Student: The target is a bacterial YlxR family protein: MTRRKHKPQRMCVACRQSQDKKTLVRLVRTSDGVFVDETGKLPGRGAYLHADPSCWESGMNKHLQKALRTTFSEEDLARLRAYLDSMAVDSDSDKQVPIAGDSEK

The starting design is an 88-residue minibinder: QLYPLPVSLEEARRLVRLARRRGLRRDRVRLFGEEWRARFQRFERRGVRTYVFEPAEPRRGRLLFAVIVIRRRRASLRVRARLYEVPQ

The two are predicted to dock like this:
């Protein structure tokens, strides 16, 4: 039995699978509420979710509150729902902006 | 409650420019006849960026914010704007 160690892996609180890739999103409990921590460096209790609709919805309904040891405010829930909606595929209301046509460079 | 807001091509181009200049965590932006403040809760996955804006002047009794989603496609960006309103 070797003592050689792999790096700690983070586990999605919804599906309980770990990933090496940057597909997991950290959420952090702060004094102002629960927020996405883009850098991974915000202080506070954190939890991880896959950035996909299944894990996000399951996490926001149950697993995330337990992992962060908090209850969600209405603002917290609205923010999490907004992120869930942002994961939806393209919609009729989307506008298409040409990258080359934007510019002066 | 979530509803989409109509976004003109000019507004979509402006949102793309604002999103690209993203050292500015306190930018005020005029969208849909209102002034908003960026909260910079960006998350990015596979060429999708999401930005959240709150009103510059908070309103009591309602939670209101705008979500801007920008998806990268080969030669273009697709821009979605949604307004959230949560009744008390």
């Amino acid at each position: 039995m070797t003592r050689r160690k792999h790096k700690p892996q983070r586990m999605c609180v919804a599906c309980r699978q770990s990933q090496d890739k940057k597909t997991l999103v950290r959420l952090v409990r702060t004094s102002d509420g629960v927020f996405v921590d883009e850098t991974g460096k915000l202080p506070g209790r954190g939890a991880y979710l896959h950035a996909d609709p299944s894990c996000w919805e399951s996490g926001m309904n149950k697993h995330l509150q337990k992992a962060l040891r908090t209850t969600f405010s209405e603002e917290d829930l609205a923010r999490l729902r907004a992120y869930l909606d942002s994961m939806a595929v393209d919609s009729d209301s989307d506008k298409q902006v040409p990258i080359a046509g934007d510019s002066e460079k | 409650q979530l509803y989409p807001l109509p976004v003109s091509l000019e507004e979509a181009r402006r949102l793309v420019r604002l999103a690209r200049r993203r050292g500015l965590r306190r930018d005020r932006v005029r969208l849909f006849g209102e002034e908003w403040r960026a909260r910079f809760q960006r998350f990015e996955r596979r060429g999708v960026r999401t930005y959240v804006f709150e009103p510059a002047e908070p309103r009591r009794g309602r939670l209101l914010f705008a979500v801007i989603v920008i998806r990268r496609r080969r030669a273009s960006l697709r821009v979605r704007a949604r307004l959230y309103e949560v009744p008390q």

Where do they meet?

Tutor: The binder's sheet lies against a target helix that includes Ala78, Tyr83 and Asp85. Its sixth strand pairs with the target strand running from Lys95 toward Ile99, and several binder arginines meet target Asp85, Asp90 and Asp94. All structures and outcomes here are computed, not measured.

Student: What does T50A+L63R do to the starting design?

Tutor: Predicted affinity rises, making this the baseline, the best design so far, on which further swaps are made. In binder strand 4, Thr50 rests against target Tyr83, whereas the smaller Ala50 meets target Ala82. In a binder loop, Leu63 only grazes target Glu75, but Arg63 forms a salt bridge with target Glu74. Either a closer fit or the new charge pair could be responsible.

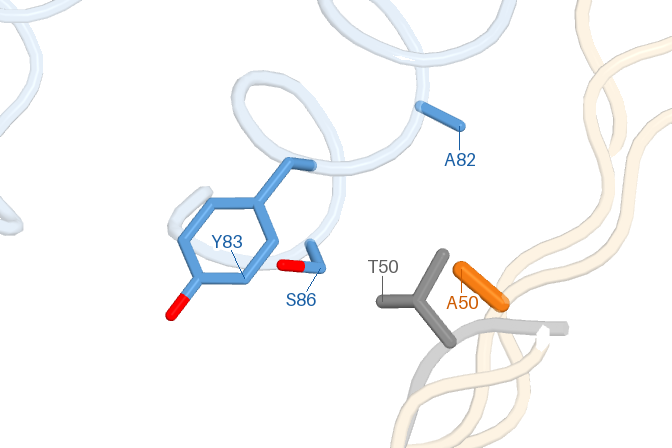
T50A is shown near target Ala82, Tyr83 and Ser86, with the old side chain gray, the new one orange and target residues blue. These views use one predicted model apiece and draw its polar contacts as dashes; the description keeps to bonds found in a majority of the models.

Student: How about R42A+A75S+R82K?

Tutor: The calculation favors it, and all three swaps join the baseline. Binder position 42, in strand 3, trades a by now marginal contact with target Glu38 for packing against target Arg79. Loop residue Ser75 keeps the backbone hydrogen bond to target Ile99. In strand 6, Lys82 makes a salt bridge with target Asp85, which Arg82 only brushes in the preceding design. The credit cannot be divided among them.

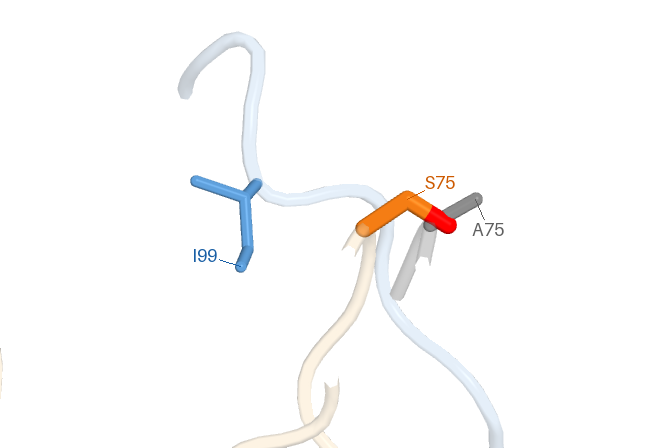
A75S is shown beside target Ile99.

Student: And R39V+V52T+E54R?

Tutor: It is strongly disfavored, and no reliable binding arrangement emerges. In the baseline, binder Arg39 in strand 3 pairs with target Glu75. In strand 4, Val52 lies against target Ala78, while Glu54 has no regular partner. Removing a charge pair and making a packing residue polar could both hurt, but there are no trustworthy new contacts to check.

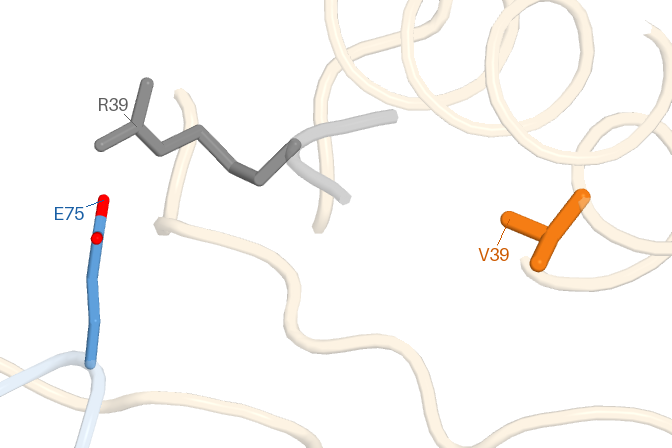
R39V is shown near target Glu75, with the variant laid onto the baseline pose.

Student: What happens with V16M+R20W+R45M?

Tutor: Predicted affinity falls. In the binder's first helix, Val16 touches target Val97, a contact the longer Met16 does not maintain. Trp20 finds no steady partner where Arg20 skims target Ile99. In strand 3, Met45 still meets target Tyr83 and adds target Glu38, but loses the arginine's hydrogen bond to target Ser86. The lost packing and hydrogen bond are both plausible costs.

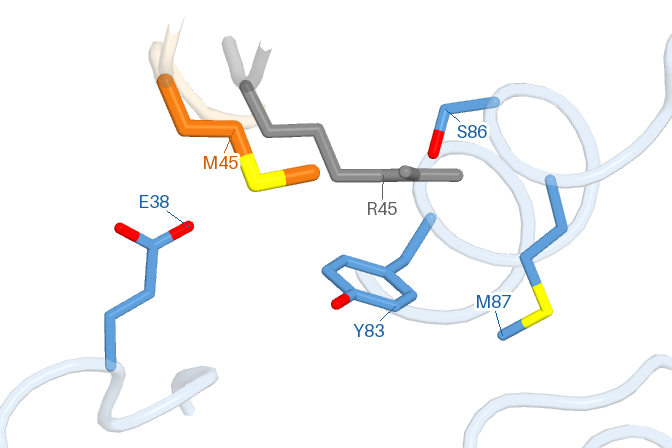
R45M is shown among target Glu38, Tyr83, Ser86 and Met87.

Student: What about Q1Y+R71G+K82D?

Tutor: The calculation disfavors it heavily. Binder Arg71, in strand 5, hydrogen-bonds to the target backbone at Ser86 and Ala88 and pairs with target Asp90; glycine has no side chain to do either. Binder Asp82 puts a negative charge beside target Asp85, probably turning attraction into repulsion. At the binder's tip, Tyr1 adds only a glancing touch on target Asn61.

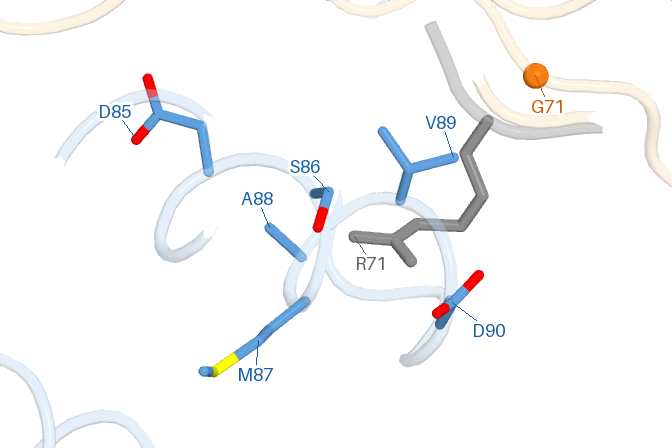
R71G is shown along the target stretch from Asp85 to Asp90.

Student: How does V7A+A50I+V86A fare?

Tutor: Predicted affinity falls sharply, and the binder cannot be placed with confidence. In the baseline's loops, Val7 makes a backbone hydrogen bond to target Lys95 and Val86 leans on target Glu74. Binder Ala50 sits just within reach of target Ala82. Isoleucine might crowd that spot while the two alanines give up packing, though this is conjecture.

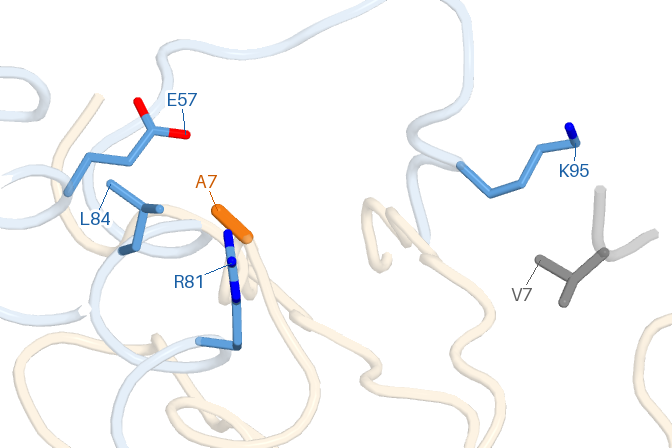
V7A is laid onto the baseline pose, with target Glu57, Arg81, Leu84 and Lys95 drawn.

Student: And R39V+G61R+V86A?

Tutor: This design is disfavored. Binder Val39 still touches target Glu75 but cannot form the salt bridge. In the binder's loops, Arg61 is as unengaged as the glycine it replaces, and Ala86 keeps the contact with target Glu74. The missing charge pair is the most visible explanation, although it is not tested alone.

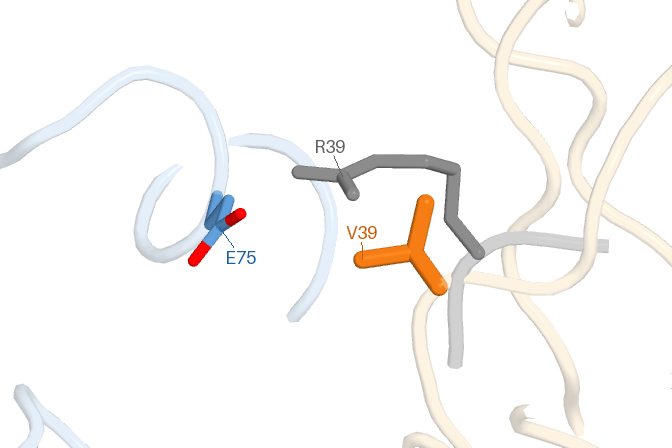
R39V is shown next to target Glu75.

Student: What does L77I do on its own?

Tutor: It lowers predicted affinity. Either residue, in binder strand 6, makes a backbone hydrogen bond with target Val97 and sits against target Ile99. Elsewhere, binder Val69 loses touch with target Asp85. Isoleucine branches closer to the backbone and may fit differently, but the local contacts do not explain the result.

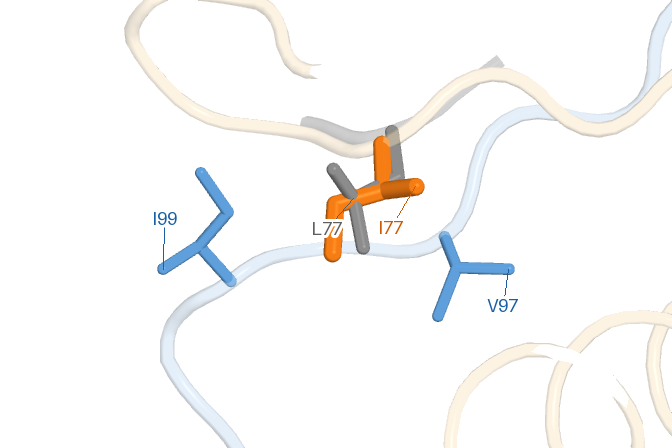
L77I is shown with target Val97 and Ile99.

Student: What about R73E+S75D+K82R?

Tutor: This one is favored by the calculation and becomes the baseline. Binder loop residue 73 exchanges a salt bridge with target Asp90 for a hydrogen bond to target Gln96, while Asp75 keeps the backbone link to target Ile99. The restored Arg82 reaches target Asp85, Asp90 and Ser93, where lysine engages only Asp85. Binder Arg78 also gains a salt bridge to target Asp94, though Arg71 loses its own to target Asp90. Arginine's broad charged head may help, but an earlier favored design makes the opposite swap at 82, so context probably matters.

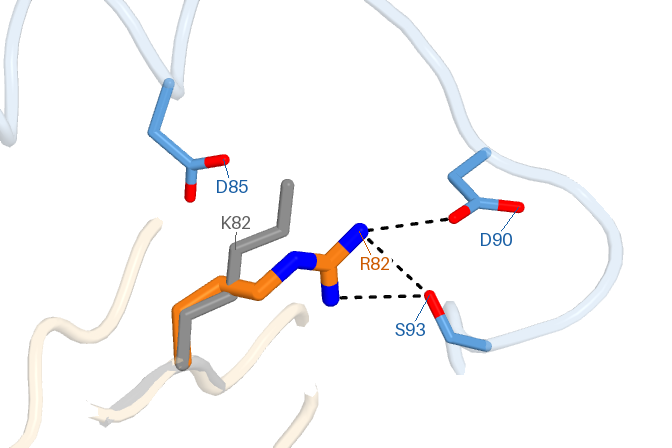
K82R is shown with target Asp85, Asp90 and Ser93.

Student: How does A42R+F43P+E73G compare?

Tutor: Predicted affinity drops steeply, and the binder shifts on the target. In strand 3, Ala42 meets target Arg79, and Phe43 covers target Ala82, Tyr83 and Ser86; neither replacement holds a contact. Binder Gly73 also gives up the hydrogen bond to target Gln96. Proline removes the aromatic ring and lacks a backbone NH, so it may disturb both the packing and the strand.

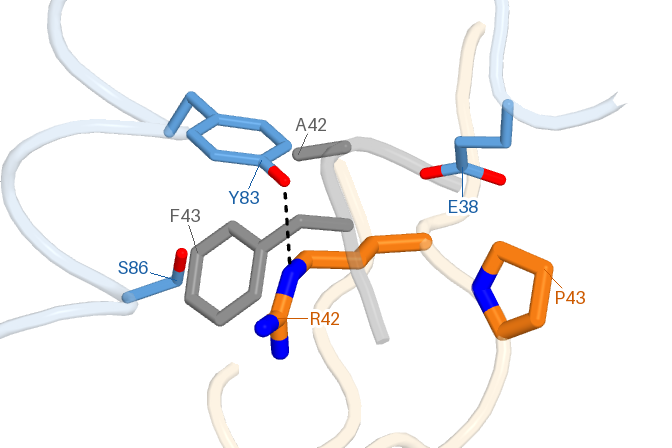
A42R+F43P is shown near target Glu38, Tyr83 and Ser86, with the old binder laid onto the new pose.

Student: And A12W?

Tutor: It is strongly disfavored. Ala12, in the binder's first helix, nestles against target Lys95. Tryptophan still touches that lysine, but binder Arg13 loses target Val97, and binder Arg78 loses its salt bridge to target Asp94. The likely reading is that the space is too tight for a large ring, which displaces its neighbors.

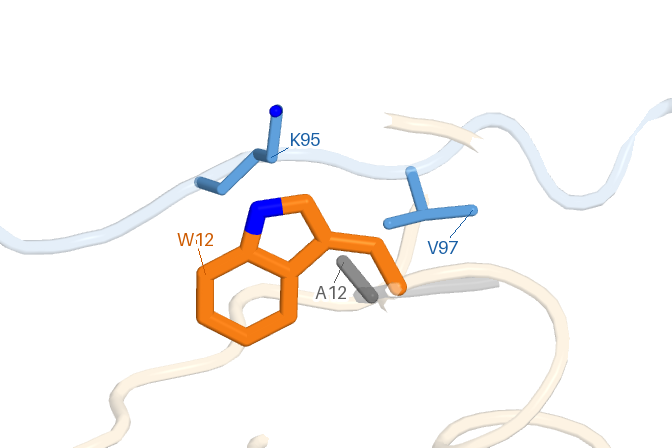
A12W is shown beside target Lys95 and Val97.

Student: What comes of V7Q?

Tutor: A fall in predicted affinity. The binder loop loses its backbone hydrogen bond to target Lys95, which Gln7 hardly reaches. Binder Leu9 and Val67 pick up contacts with target Val97 and Asp85, respectively, without making up the difference. Valine may hold the loop in a shape that permits the backbone bond.

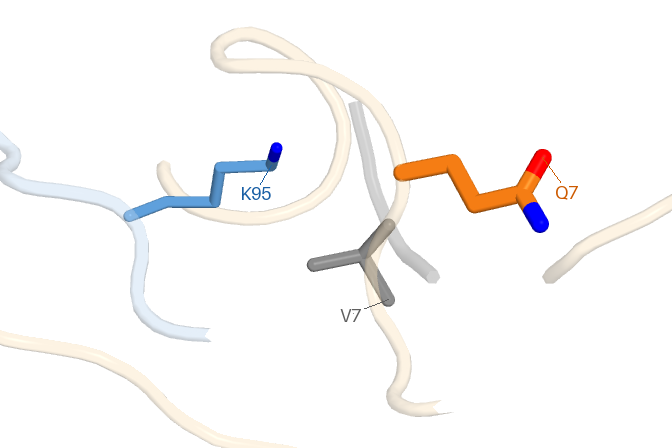
V7Q is shown beside target Lys95.

Student: How about R39H+A42Q+R78Q?

Tutor: The calculation disfavors it by a wide margin. Binder His39 touches target Glu75 without the salt bridge, and Gln42 loses alanine's contact with target Arg79. In strand 6, Arg78 lies across target Val89, Asp94 and Gln96, pairing with the aspartate, whereas Gln78 retains only Gln96. Two charge pairs vanish together, which plausibly matters on so acidic a surface.

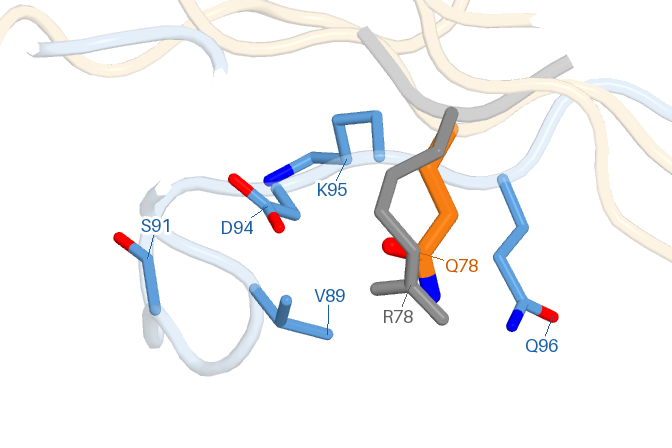
R78Q is shown among target Val89, Ser91, Asp94, Lys95 and Gln96.

Student: What does R20Y do?

Tutor: Predicted affinity rises, and Tyr20 enters the baseline. Arg20, in the binder's first helix, only skims target Ile99, and tyrosine has no lasting target contact at all. Elsewhere, binder Arg63 gains packing against target Glu74, and binder Arg72 against target Ile99. The effect may be indirect, since the tyrosine's own contacts do not account for it.

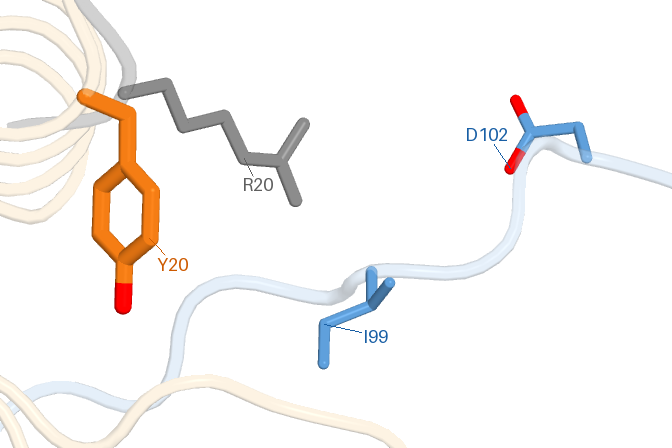
R20Y is shown with target Ile99 and Asp102.

Student: And F43R+A81G+R82Y?

Tutor: There is a large fall in predicted affinity. Binder Arg43 keeps none of phenylalanine's packing on target Ala82, Tyr83 and Ser86. Binder Tyr82 touches target Arg81 and hydrogen-bonds to target Asp85, but forfeits the salt bridge there and the bond to target Ser93. Binder position 81 has no steady target contact either way, although glycine could loosen strand 6.

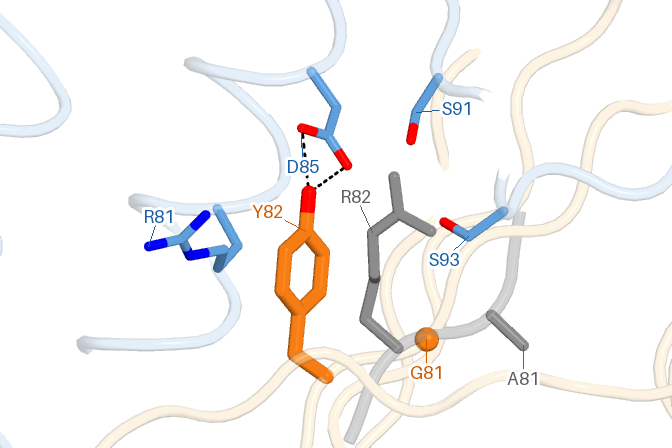
R82Y+A81G is shown with target Arg81, Asp85, Ser91 and Ser93.

Student: What about R39V+G61R+D75R?

Tutor: It is disfavored by the calculation. Binder Val39 loses the salt bridge and scarcely reaches target Glu75, Arg61 again finds no partner, and Arg75 preserves the backbone bond to target Ile99. Binder Arg80 and Arg82 also lose their salt bridges to target Asp85, while Arg71 gains one to target Asp90, so the cost may be spread across the interface.

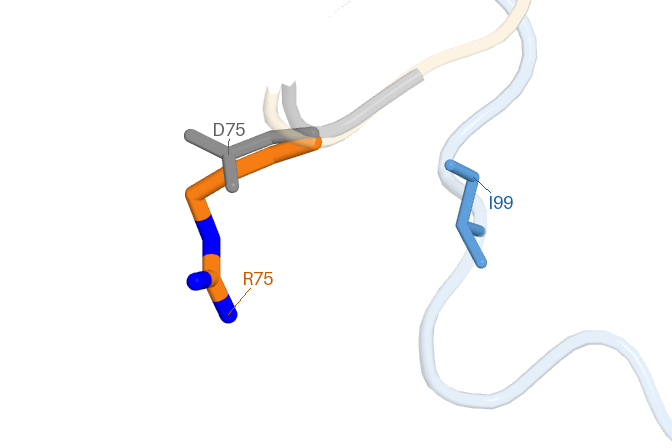
D75R is shown beside target Ile99.

Student: Which design is best overall?

Tutor: The baseline carrying R20Y+R42A+T50A+L63R+R73E+A75D, with position 82 back at its original arginine. Its predicted affinity is far above the start's, and its interface is modelled with confidence. Its sequence is: QLYPLPVSLEEARRLVRLAYRRGLRRDRVRLFGEEWRARFQAFERRGVRAYVFEPAEPRRGRRLFAVIVIRRERDSLRVRARLYEVPQ

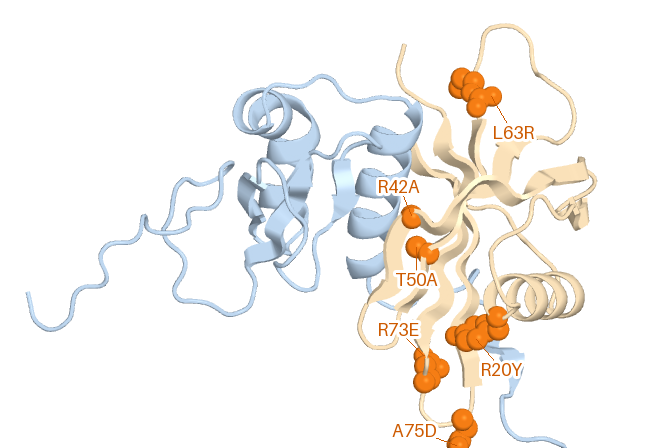
The whole complex is shown with the target pale blue, the binder pale orange and the side chains that differ from the start as orange spheres.

Student: So what does this target want from a binder?

Tutor: The predictions favor backbone pairing of binder residues 75, 77 and 79 with target Ile99, Val97 and Lys95. Position 75 keeps its bond with every side chain tried. Around that pairing, single swaps support leucine over isoleucine at 77, valine over glutamine at 7, small alanine over tryptophan at 12, and tyrosine over arginine at 20.

Against the target helix, they favor the binder's aromatic Phe43, with compact residues at 42, 50 and 52. Around that patch, they favor positive side chains that reach the target's acids: Arg39 for Glu75, Arg63 for Glu74, and Arg78, Arg80 and Arg82 for the cluster of Asp85, Asp90 and Asp94. These preferences rest on contacts and combined swaps, so each is less certain. The changes to avoid, by these predictions, are bulk at binder position 12, proline or arginine at 43, an acid facing target Asp85, and the loss of arginine at 39, 71 or 78.